# A nanobody against a Kribbella DUF222 protein

The starting design, a 117-residue nanobody, lay across a mostly helical patch of a DUF222 domain-containing protein from Kribbella, using all three CDRs and part of its framework.

Target sequence: MDDRAVETMSGDELLSDADVIETAIEELLARRHQVIRRLDEIRYAEEIGAHDTARLIEKRYRLDPTEARRRVRLALALPKHPTVAAALAAPGHDLPDDAVVLSSAQADAIVSALEKLPQRANIPVEELDAAAGAMVEAARHMNPSDLRSLGEQVRNILDTDGPEPREAAARAREEVWVKKADDGVKFGGYLAGENAEKLQTVL

Starting nanobody: QVQLQESGGGLVQPGGSLRLSCAASGSTSGIQAMGWYRQAPGKQREPVAISLPQGIAMYAEPVKGRFTISRDNAQNKVYLQMNSLKPEDTAVYYCWLKQSGRSGGSWGQGTQVTVSS

Modelled complex:
């Protein structure tokens, strides 16, 4: 890590230092997943009187409850997806020079997408691993939001009992908001089926 | 934005073959995945195949072994080779793609495939 005053550095030097910093951050995050998983495995939160691991870290680090739960969820899910876990940047982790190195946010997007597969789908382990590998390779050029979107399509292919009916799934995503603005309103959202047709008729 | 144009659909007898093509034009930067969906009359649109980077392909169970997806990245084209066609393959086939940094995917207009005696 370069320890010069940033005001003395060129743009190329600053970008190079930023790359080193990003790598160090991701290595620390990979370590944090391991620590959180182990704390949960030994039930340390309960031993010291906290409700669970998520509650322990929420209070200790003053996290939003959703963020604390997200950290625990990811930590517990990673071992179930070894292809994703192997692609994380970890200290001493040997990867081929051309291998994809995931950020923790990219790993979260991939794992979250695959964890939504219903148990009734009964996906063979080999097929699940292949899907994970394809998403890891896609992460070379995809941010976490892209990976979540791709993951929806990958889930649709893997679910051999058929996807959730499109109309029902679309209705479950319906939302509308309206806000006052200077001389009118702002609105946005997503409508499906009959409600989408009603909106198109008025417009 | 991006435009998708399918071609190659038609009428074919059971056991026959067809090759679908889809060309992407317009704002084509950052295409990471291309694929095919289909919709039979009265049914929900369902996935058929997805082509991912480095030649990784995924197929829906009903078409495994019969259909092959391929890409020409230089021309922004995706193909679906459909062999051993069955009447239940009758549907409108839609091309789809996903671009990095863009919300959601983009869809073509569809091409009809009819498998009938």
């Amino acid at each position: 890590m370069d320890d010069r005053a940033v005001e003395t550095m060129s743009g190329d030097e600053l970008l190079s230092d930023a790359d080193v910093i990003e790598t160090a951050i991701e290595e620390l995050l990979a370590r944090r997943h391991q620590v959180i998983r182990r704390l949960d495995e030994i039930r340390y939160a309960e031993e010291i009187g906290a409700h669970d691991t998520a509650r322990l870290i929420e209070k200790r680090y003053r996290l939003d409850p959703t963020e604390a739960r997200r950290r625990v969820r990811l930590a517990l899910a990673l071992p179930k997806h070894p292809t994703v876990a192997a692609a994380l940047a970890a200290p001493g982790h040997d990867l081929p020079d051309d291998a994809v190195v995931l950020s923790s946010a990219q790993a979260d997007a991939i794992v979250s997408a695959l964890e939504k597969l219903p148990q009734r789908a009964n996906i063979p382990v080999e097929e699940l691993d292949a899907a994970a590998g394809a998403m890891v390779e896609a992460a070379r050029h995809m941010n976490p939001s892209d990976l979540r979107s791709l993951g929806e399509q990958v889930r649709n292919i893997l679910d051999t009992d058929g996807p959730e009916p499109r109309e029902a799934a679309a209705r479950a995503r319906e939302e509308v908001w309206v806000k006052k603005a200077d001389d009118g309103v702002k609105f946005g959202g997503y409508l499906a089926g009959e409600n989408a047709e009603k909106l198109q008729t008025v417009l | 934005q991006v435009q998708l144009q399918e071609s190659g659909g038609g009428l074919v007898q059971p056991g026959g073959s067809l090759r679908l093509s889809c060309a992407a034009s317009g704002s084509t930067s950052g295409i990471q995945a291309m694929g095919w969906y289909r919709q039979a009359p009265g049914k929900q649109r369902e996935p058929v195949a997805i082509s991912l980077p480095q030649g990784i392909a995924m197929y829906a169970e009903p078409v495994k072994g019969r259909f092959t997806i391929s890409r020409d990245n230089a021309q922004n084209k995706v193909y679906l080779q459909m062999n051993s066609l069955k009447p239940e393959d009758t549907a409108v086939y839609y091309c789809w793609l996903k671009q990095s940094g863009r919300s959601g995917g983009s869809w073509g207009q569809g091409t009809q495939v009819t498998v009938s005696s």

CDR2 covered a largely hydrophobic stretch that included target A134, L150, V154 and I157. CDR1 and CDR3 converged near target M142 and D146, while framework Y37 hydrogen-bonded to target Q153 and framework K64 formed a salt bridge with target E127. Numbering is sequential along each chain and follows no antibody scheme. All structures and outcomes here were computed, and none was tested experimentally.

## Round 1: L52->A

Introduced into CDR2, L52->A was a large setback for predicted binding. The leucine had rested against target A134 and L150, and with alanine the nanobody could not be placed reliably. The shorter side chain probably removed hydrophobic support. The start remained the working design.

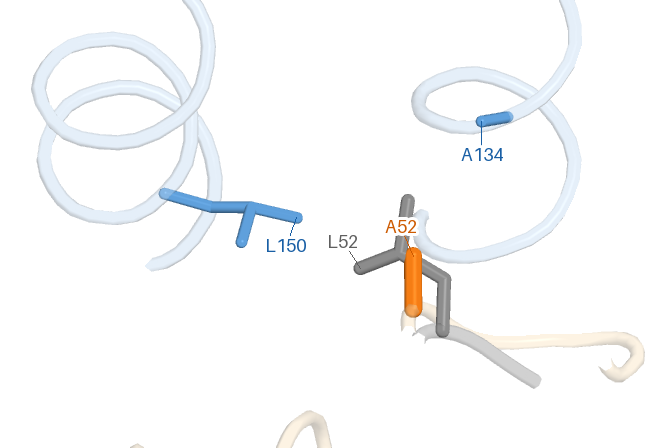
L52->A overlaid on the earlier pose, with the old side chain gray, the new one orange, and target A134 and L150 blue. The close-ups each come from a single predicted structure, whose polar contacts are dashed; the text counts only contacts that most of the models share.

## Round 2: Q54->E, K98->L and S100->H

Upon these three mutations, the complex was predicted to form more readily, and all were carried forward. In CDR2, position 54 moved its hydrogen bond from target E137 to H141. In CDR3, L98 gave up lysine's salt bridge with target D146 to lie against S149 and L150, while binder H100 and Q32 gained hydrogen bonds to that aspartate. Adding nonpolar contact while keeping D146 satisfied may have helped, though no mutation was isolated.

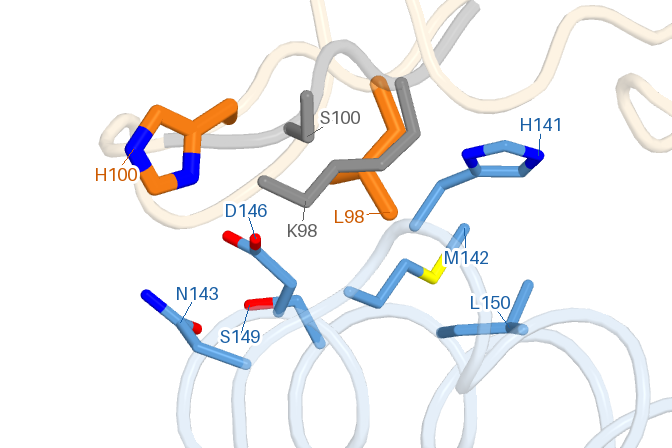
K98->L and S100->H beside target H141, M142, D146, S149 and L150.

## Round 3: I50->P, G101->L and G104->Y

This trio yielded a binder expected to grip far less firmly than the working design. In CDR2, proline lost isoleucine's close fit against target Q153 and I157. The pose changed, with CDR3's L101 meeting target M142, D146 and L150, and its Y104 reaching target R166, A169 and R173. These new contacts apparently could not make up for the original arrangement.

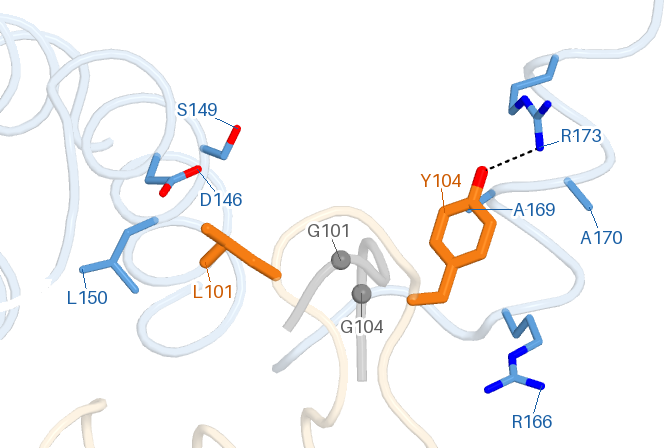
G101->L and G104->Y near target D146, L150, R166 and R173, with the old binder overlaid on the new pose.

## Round 4: Q32->Y

Bearing Q32->Y in CDR1, the nanobody bound with about the same predicted strength. Tyrosine stayed against target M142 and D146, replacing glutamine's hydrogen bonds with one to the D146 backbone. Binder G101 lost its own bond to that residue, and binder L98 left target L150. Gains and losses seemed to cancel, and the mutation was not kept.

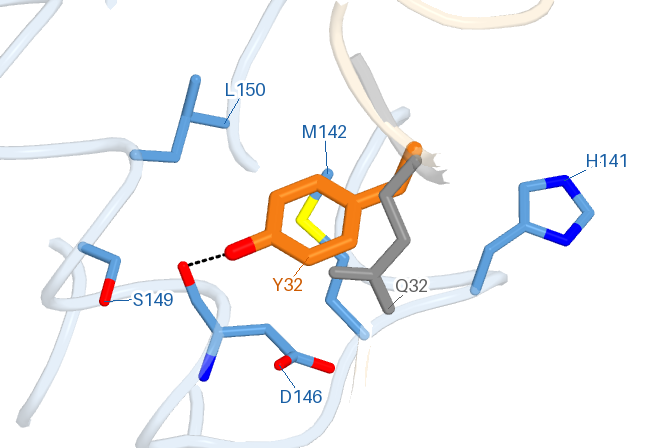
Q32->Y beside target H141, M142 and D146.

## Round 5: P53->Q

Placed in CDR2, P53->Q was roughly neutral for modelled binding. Proline had only grazed target H141, and glutamine merely brushed A138 and H141, so neither appeared to contribute much. Proline stayed.

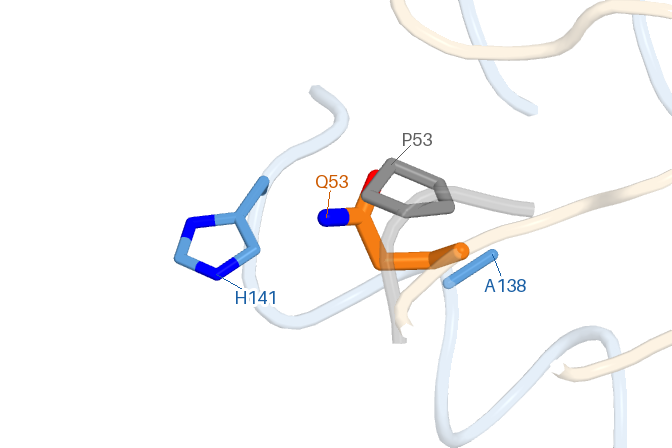
P53->Q near target A138 and H141, with the old binder overlaid on the new pose.

## Round 6: M58->W and L98->K

With M58->W and L98->K, the complex was predicted to form far less readily. Binder M58 had fitted against target A131, A134 and V154, and binder L98 against S149 and L150, but the variant found no dependable placement. Since the starting design had accommodated K98, tryptophan's bulk was the likelier cause.

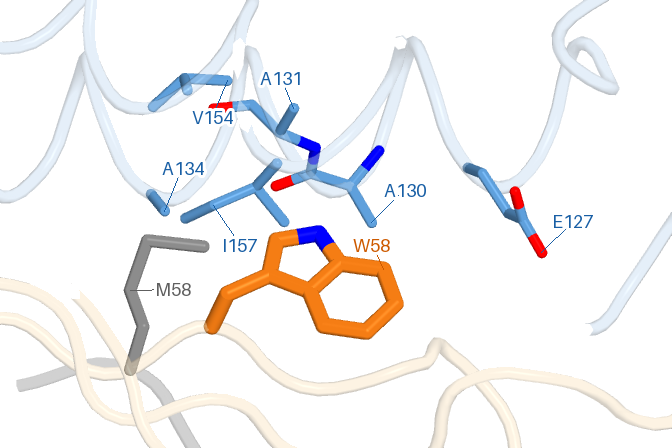
M58->W among target A131, A134, V154 and I157.

## Round 7: E54->P and M58->I

These CDR2 mutations gave a binder with a weaker computed grip. Proline forfeited the hydrogen bond to target H141, while isoleucine kept target A134 and V154 but exchanged A131 for I157. Either the missing bond or the less flexible, branched side chain could have been responsible.

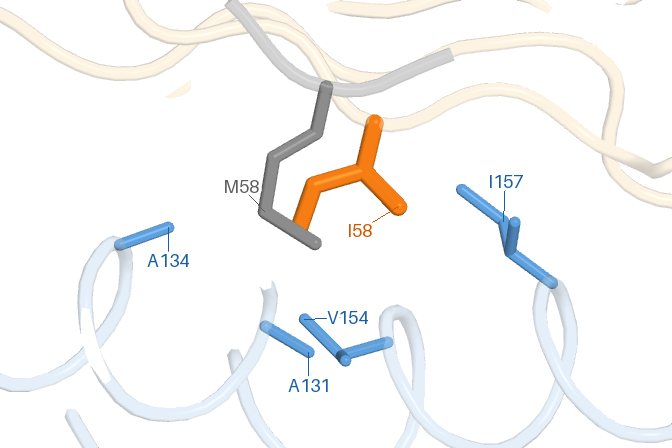
M58->I beside target A131, A134, V154 and I157.

## Round 8: Q32->L and I50->Y

Carrying Q32->L and I50->Y, the nanobody was predicted to bind more strongly and became the working design. Binder L32 stayed against target M142 and D146 without glutamine's hydrogen bonds. Binder Y50 preserved the contacts with target Q153 and I157 and added a hydrogen bond to the Q153 backbone. Leucine plausibly suited the methionine, and tyrosine offered both a ring and a hydroxyl, but their contributions were not separated.

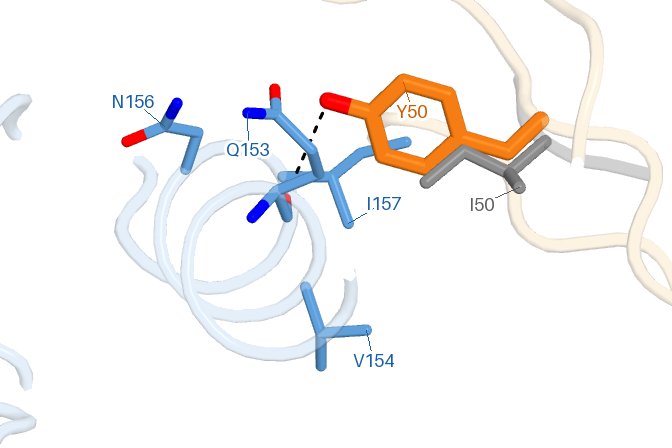
I50->Y beside target Q153, V154, N156 and I157.

## Round 9: H100->R

Introduced alone into CDR3, H100->R improved predicted binding and was kept. Histidine had hydrogen-bonded to target D146; arginine lay against the same residue and formed a salt bridge. A dependable positive charge beside the carboxylate probably explained the gain, perhaps helped by binder L52 regaining target L150.

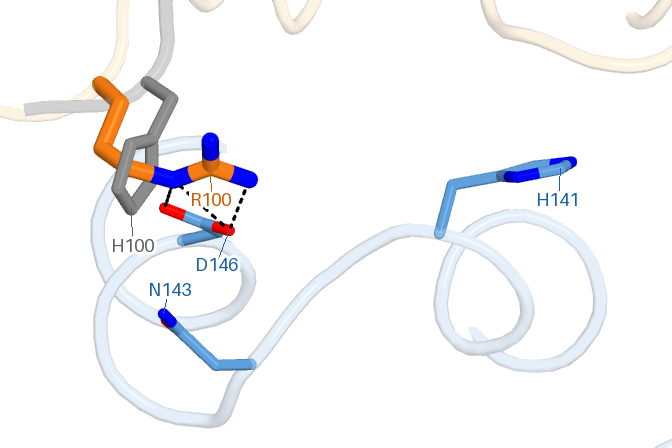
H100->R near target H141, N143 and D146.

## Round 10: R100->H, G104->D and G105->L

After these CDR3 mutations, the modelled complex formed about as readily. The salt bridge to target D146 reverted to a hydrogen bond, binder D104 made no lasting contact, and binder L105 newly leaned on target Q153. That contact, with others gained nearby, may have offset the lost charge. The working design was unchanged.

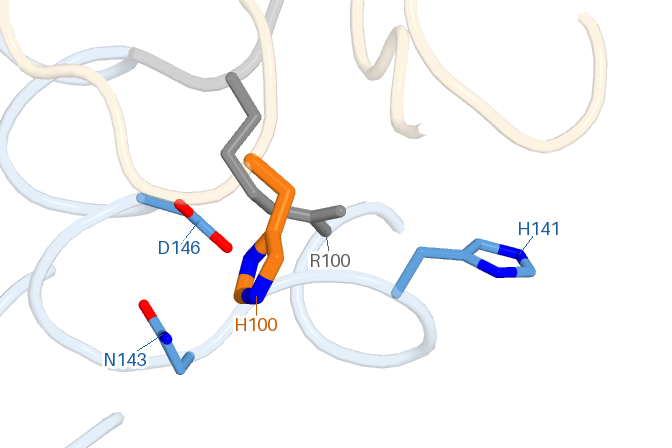
R100->H near target H141, N143 and D146.

## Round 11: E54->T, L98->I and R100->H

Together these produced a binder expected to hold the target far less firmly. Threonine lost the hydrogen bond to target H141, isoleucine shifted from target Q153 to S149 while keeping L150, and histidine replaced the D146 salt bridge with a hydrogen bond. Weakening both polar anchors at once was a plausible cause.

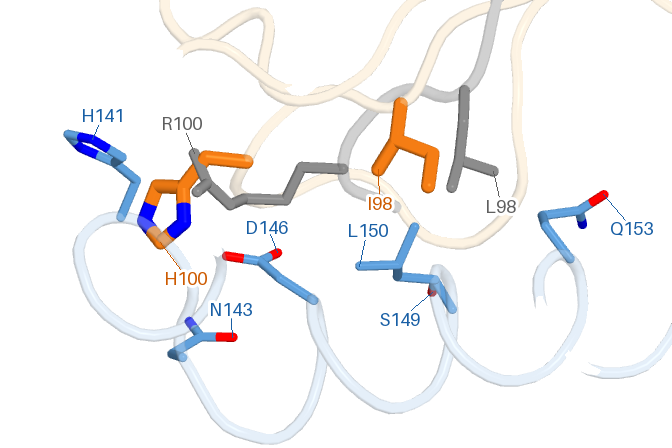
L98->I and R100->H beside target D146, S149, L150 and Q153.

## Round 12: E54->P, Y59->D and R100->E

Bearing these substitutions, the nanobody was predicted to bind far less strongly. Proline again lost the bond to target H141, and binder position 59 only skimmed target I157 before and after. Binder E100 put a negative charge near target D146, probably turning attraction into repulsion.

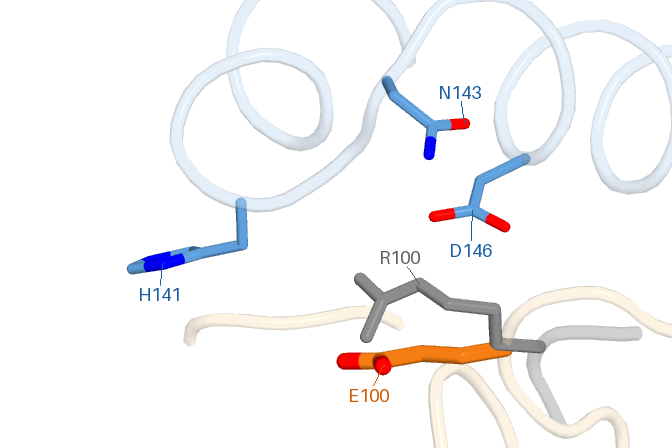
R100->E near target H141, N143 and D146.

## Round 13: Y50->K, S103->T and G104->S

Made together, these mutations were a large setback for computed binding. Lysine abandoned tyrosine's contacts with target Q153 and I157 and paired with target E127 in a different pose. Binder positions 103 and 104 touched the target only lightly in either design, which pointed to position 50 as the likely cause.

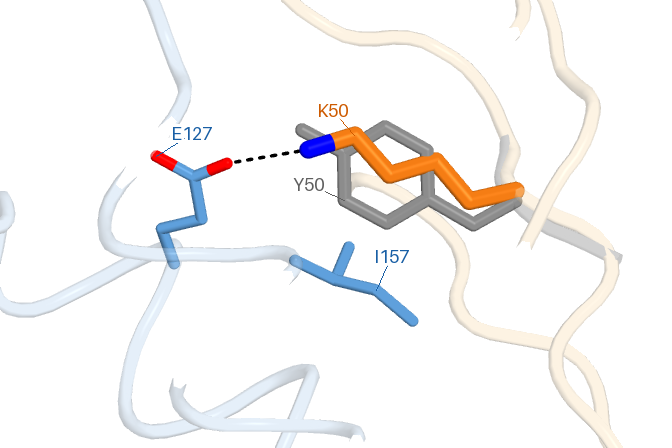
Y50->K with target E127 and I157, with the old binder overlaid on the new pose.

## Round 14: L32->V, I56->F and G104->N

Upon these changes, the complex was expected to form much less readily. Valine still reached target M142 but not D146. In CDR2, phenylalanine kept target A134 but moved from E137 toward A130 and A131, and binder P53 and E54 lost their contacts with target H141. Binder N104 found no steady partner. The larger ring may have displaced the loop, though it was not tested alone.

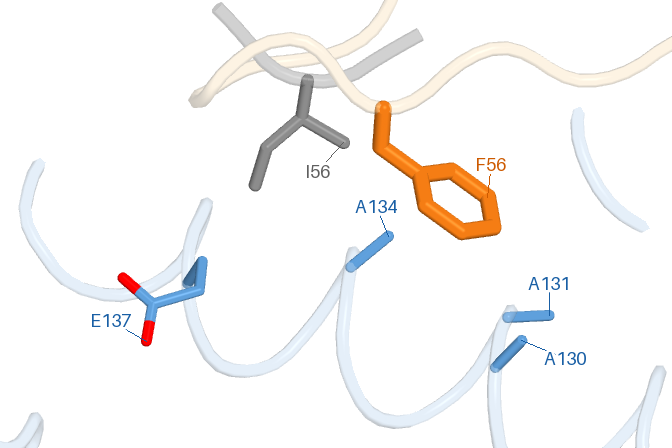
I56->F beside target A130, A131, A134 and E137.

## Round 15: Y50->W and S103->R

This pair yielded a much looser predicted grip. Tryptophan spread across target L150, Q153, V154 and I157 but lacked tyrosine's hydrogen bond to the backbone. Binder R103, like the serine before it, scarcely reached target E152. Broader contact apparently did not mean a better fit, although the arginine could also have contributed.

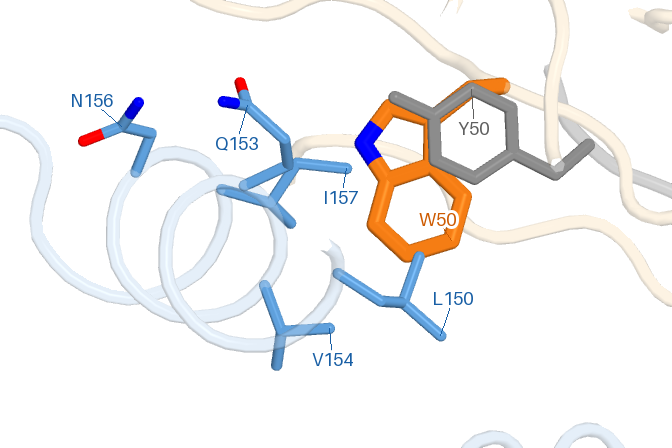
Y50->W among target L150, Q153, V154 and I157.

## Round 16: L32->F and Y59->F

With both phenylalanines, the nanobody's modelled binding was far weaker. Binder F32 kept target M142 but lost D146, and binder R100 no longer lay closely against that aspartate. Binder position 59 remained marginal, so crowding by the CDR1 ring was a possible cause, but the contacts did not fully explain so large a drop.

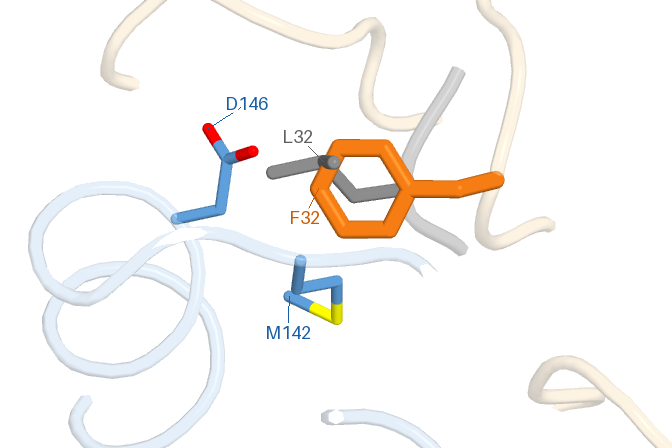
L32->F beside target M142 and D146.

## Round 17: Y50->K

Introduced by itself, Y50->K was a large setback for predicted binding. Tyrosine's contacts with target Q153 and I157 gave way to salt bridges with target E127 and D161 in an altered pose. This mutation alone could therefore have accounted for round 13, and the new charge pairs seemed a poor exchange for the ring and its hydrogen bond.

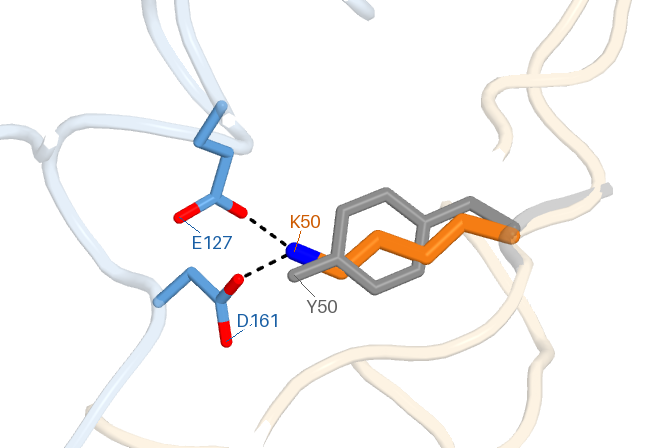
Y50->K near target E127 and D161, with the old binder overlaid on the new pose.

## The final design and what the target wants

The best design came from round 9 and differed from the start by Q32->L, I50->Y, Q54->E, K98->L and S100->R. Its predicted binding was far better than the start's, and its interface was modelled with confidence.

Final nanobody: QVQLQESGGGLVQPGGSLRLSCAASGSTSGILAMGWYRQAPGKQREPVAYSLPEGIAMYAEPVKGRFTISRDNAQNKVYLQMNSLKPEDTAVYYCWLLQRGRSGGSWGQGTQVTVSS

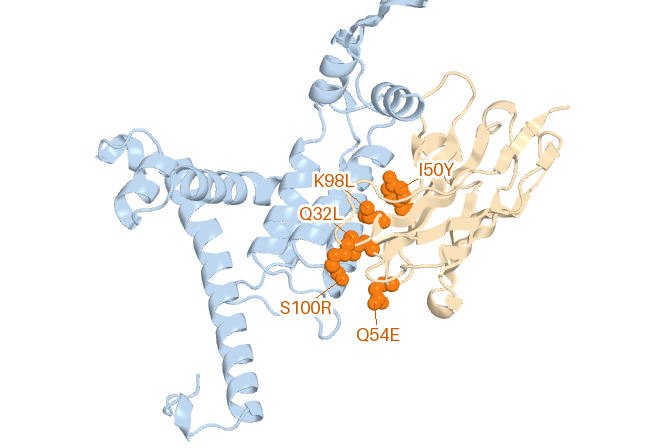
The final complex, with the target pale blue, the binder pale orange and the side chains that differ from the start as orange spheres.

The predictions favored a closely fitted, mostly hydrophobic CDR2 face: Y50 lying along target Q153 and I157 and bonding to the backbone, L52 on target L150, I56 on target A134, and flexible M58 on target A131 and V154. Beside it they favored leucines at binder positions 32 and 98, against target M142 and L150 respectively. The preferred polar partners were binder E54 for target H141 and binder R100 for target D146, although histidine at 100 did about as well in one combination.

The predictions most clearly disfavored alanine at binder position 52 and lysine at 50. Combined mutations also argued against an acid at 100, losing the hydrogen bond from 54, tryptophan at 50 or 58, and phenylalanine at 56. Wherever the nanobody shifted to a different pose, predicted binding suffered despite the new contacts.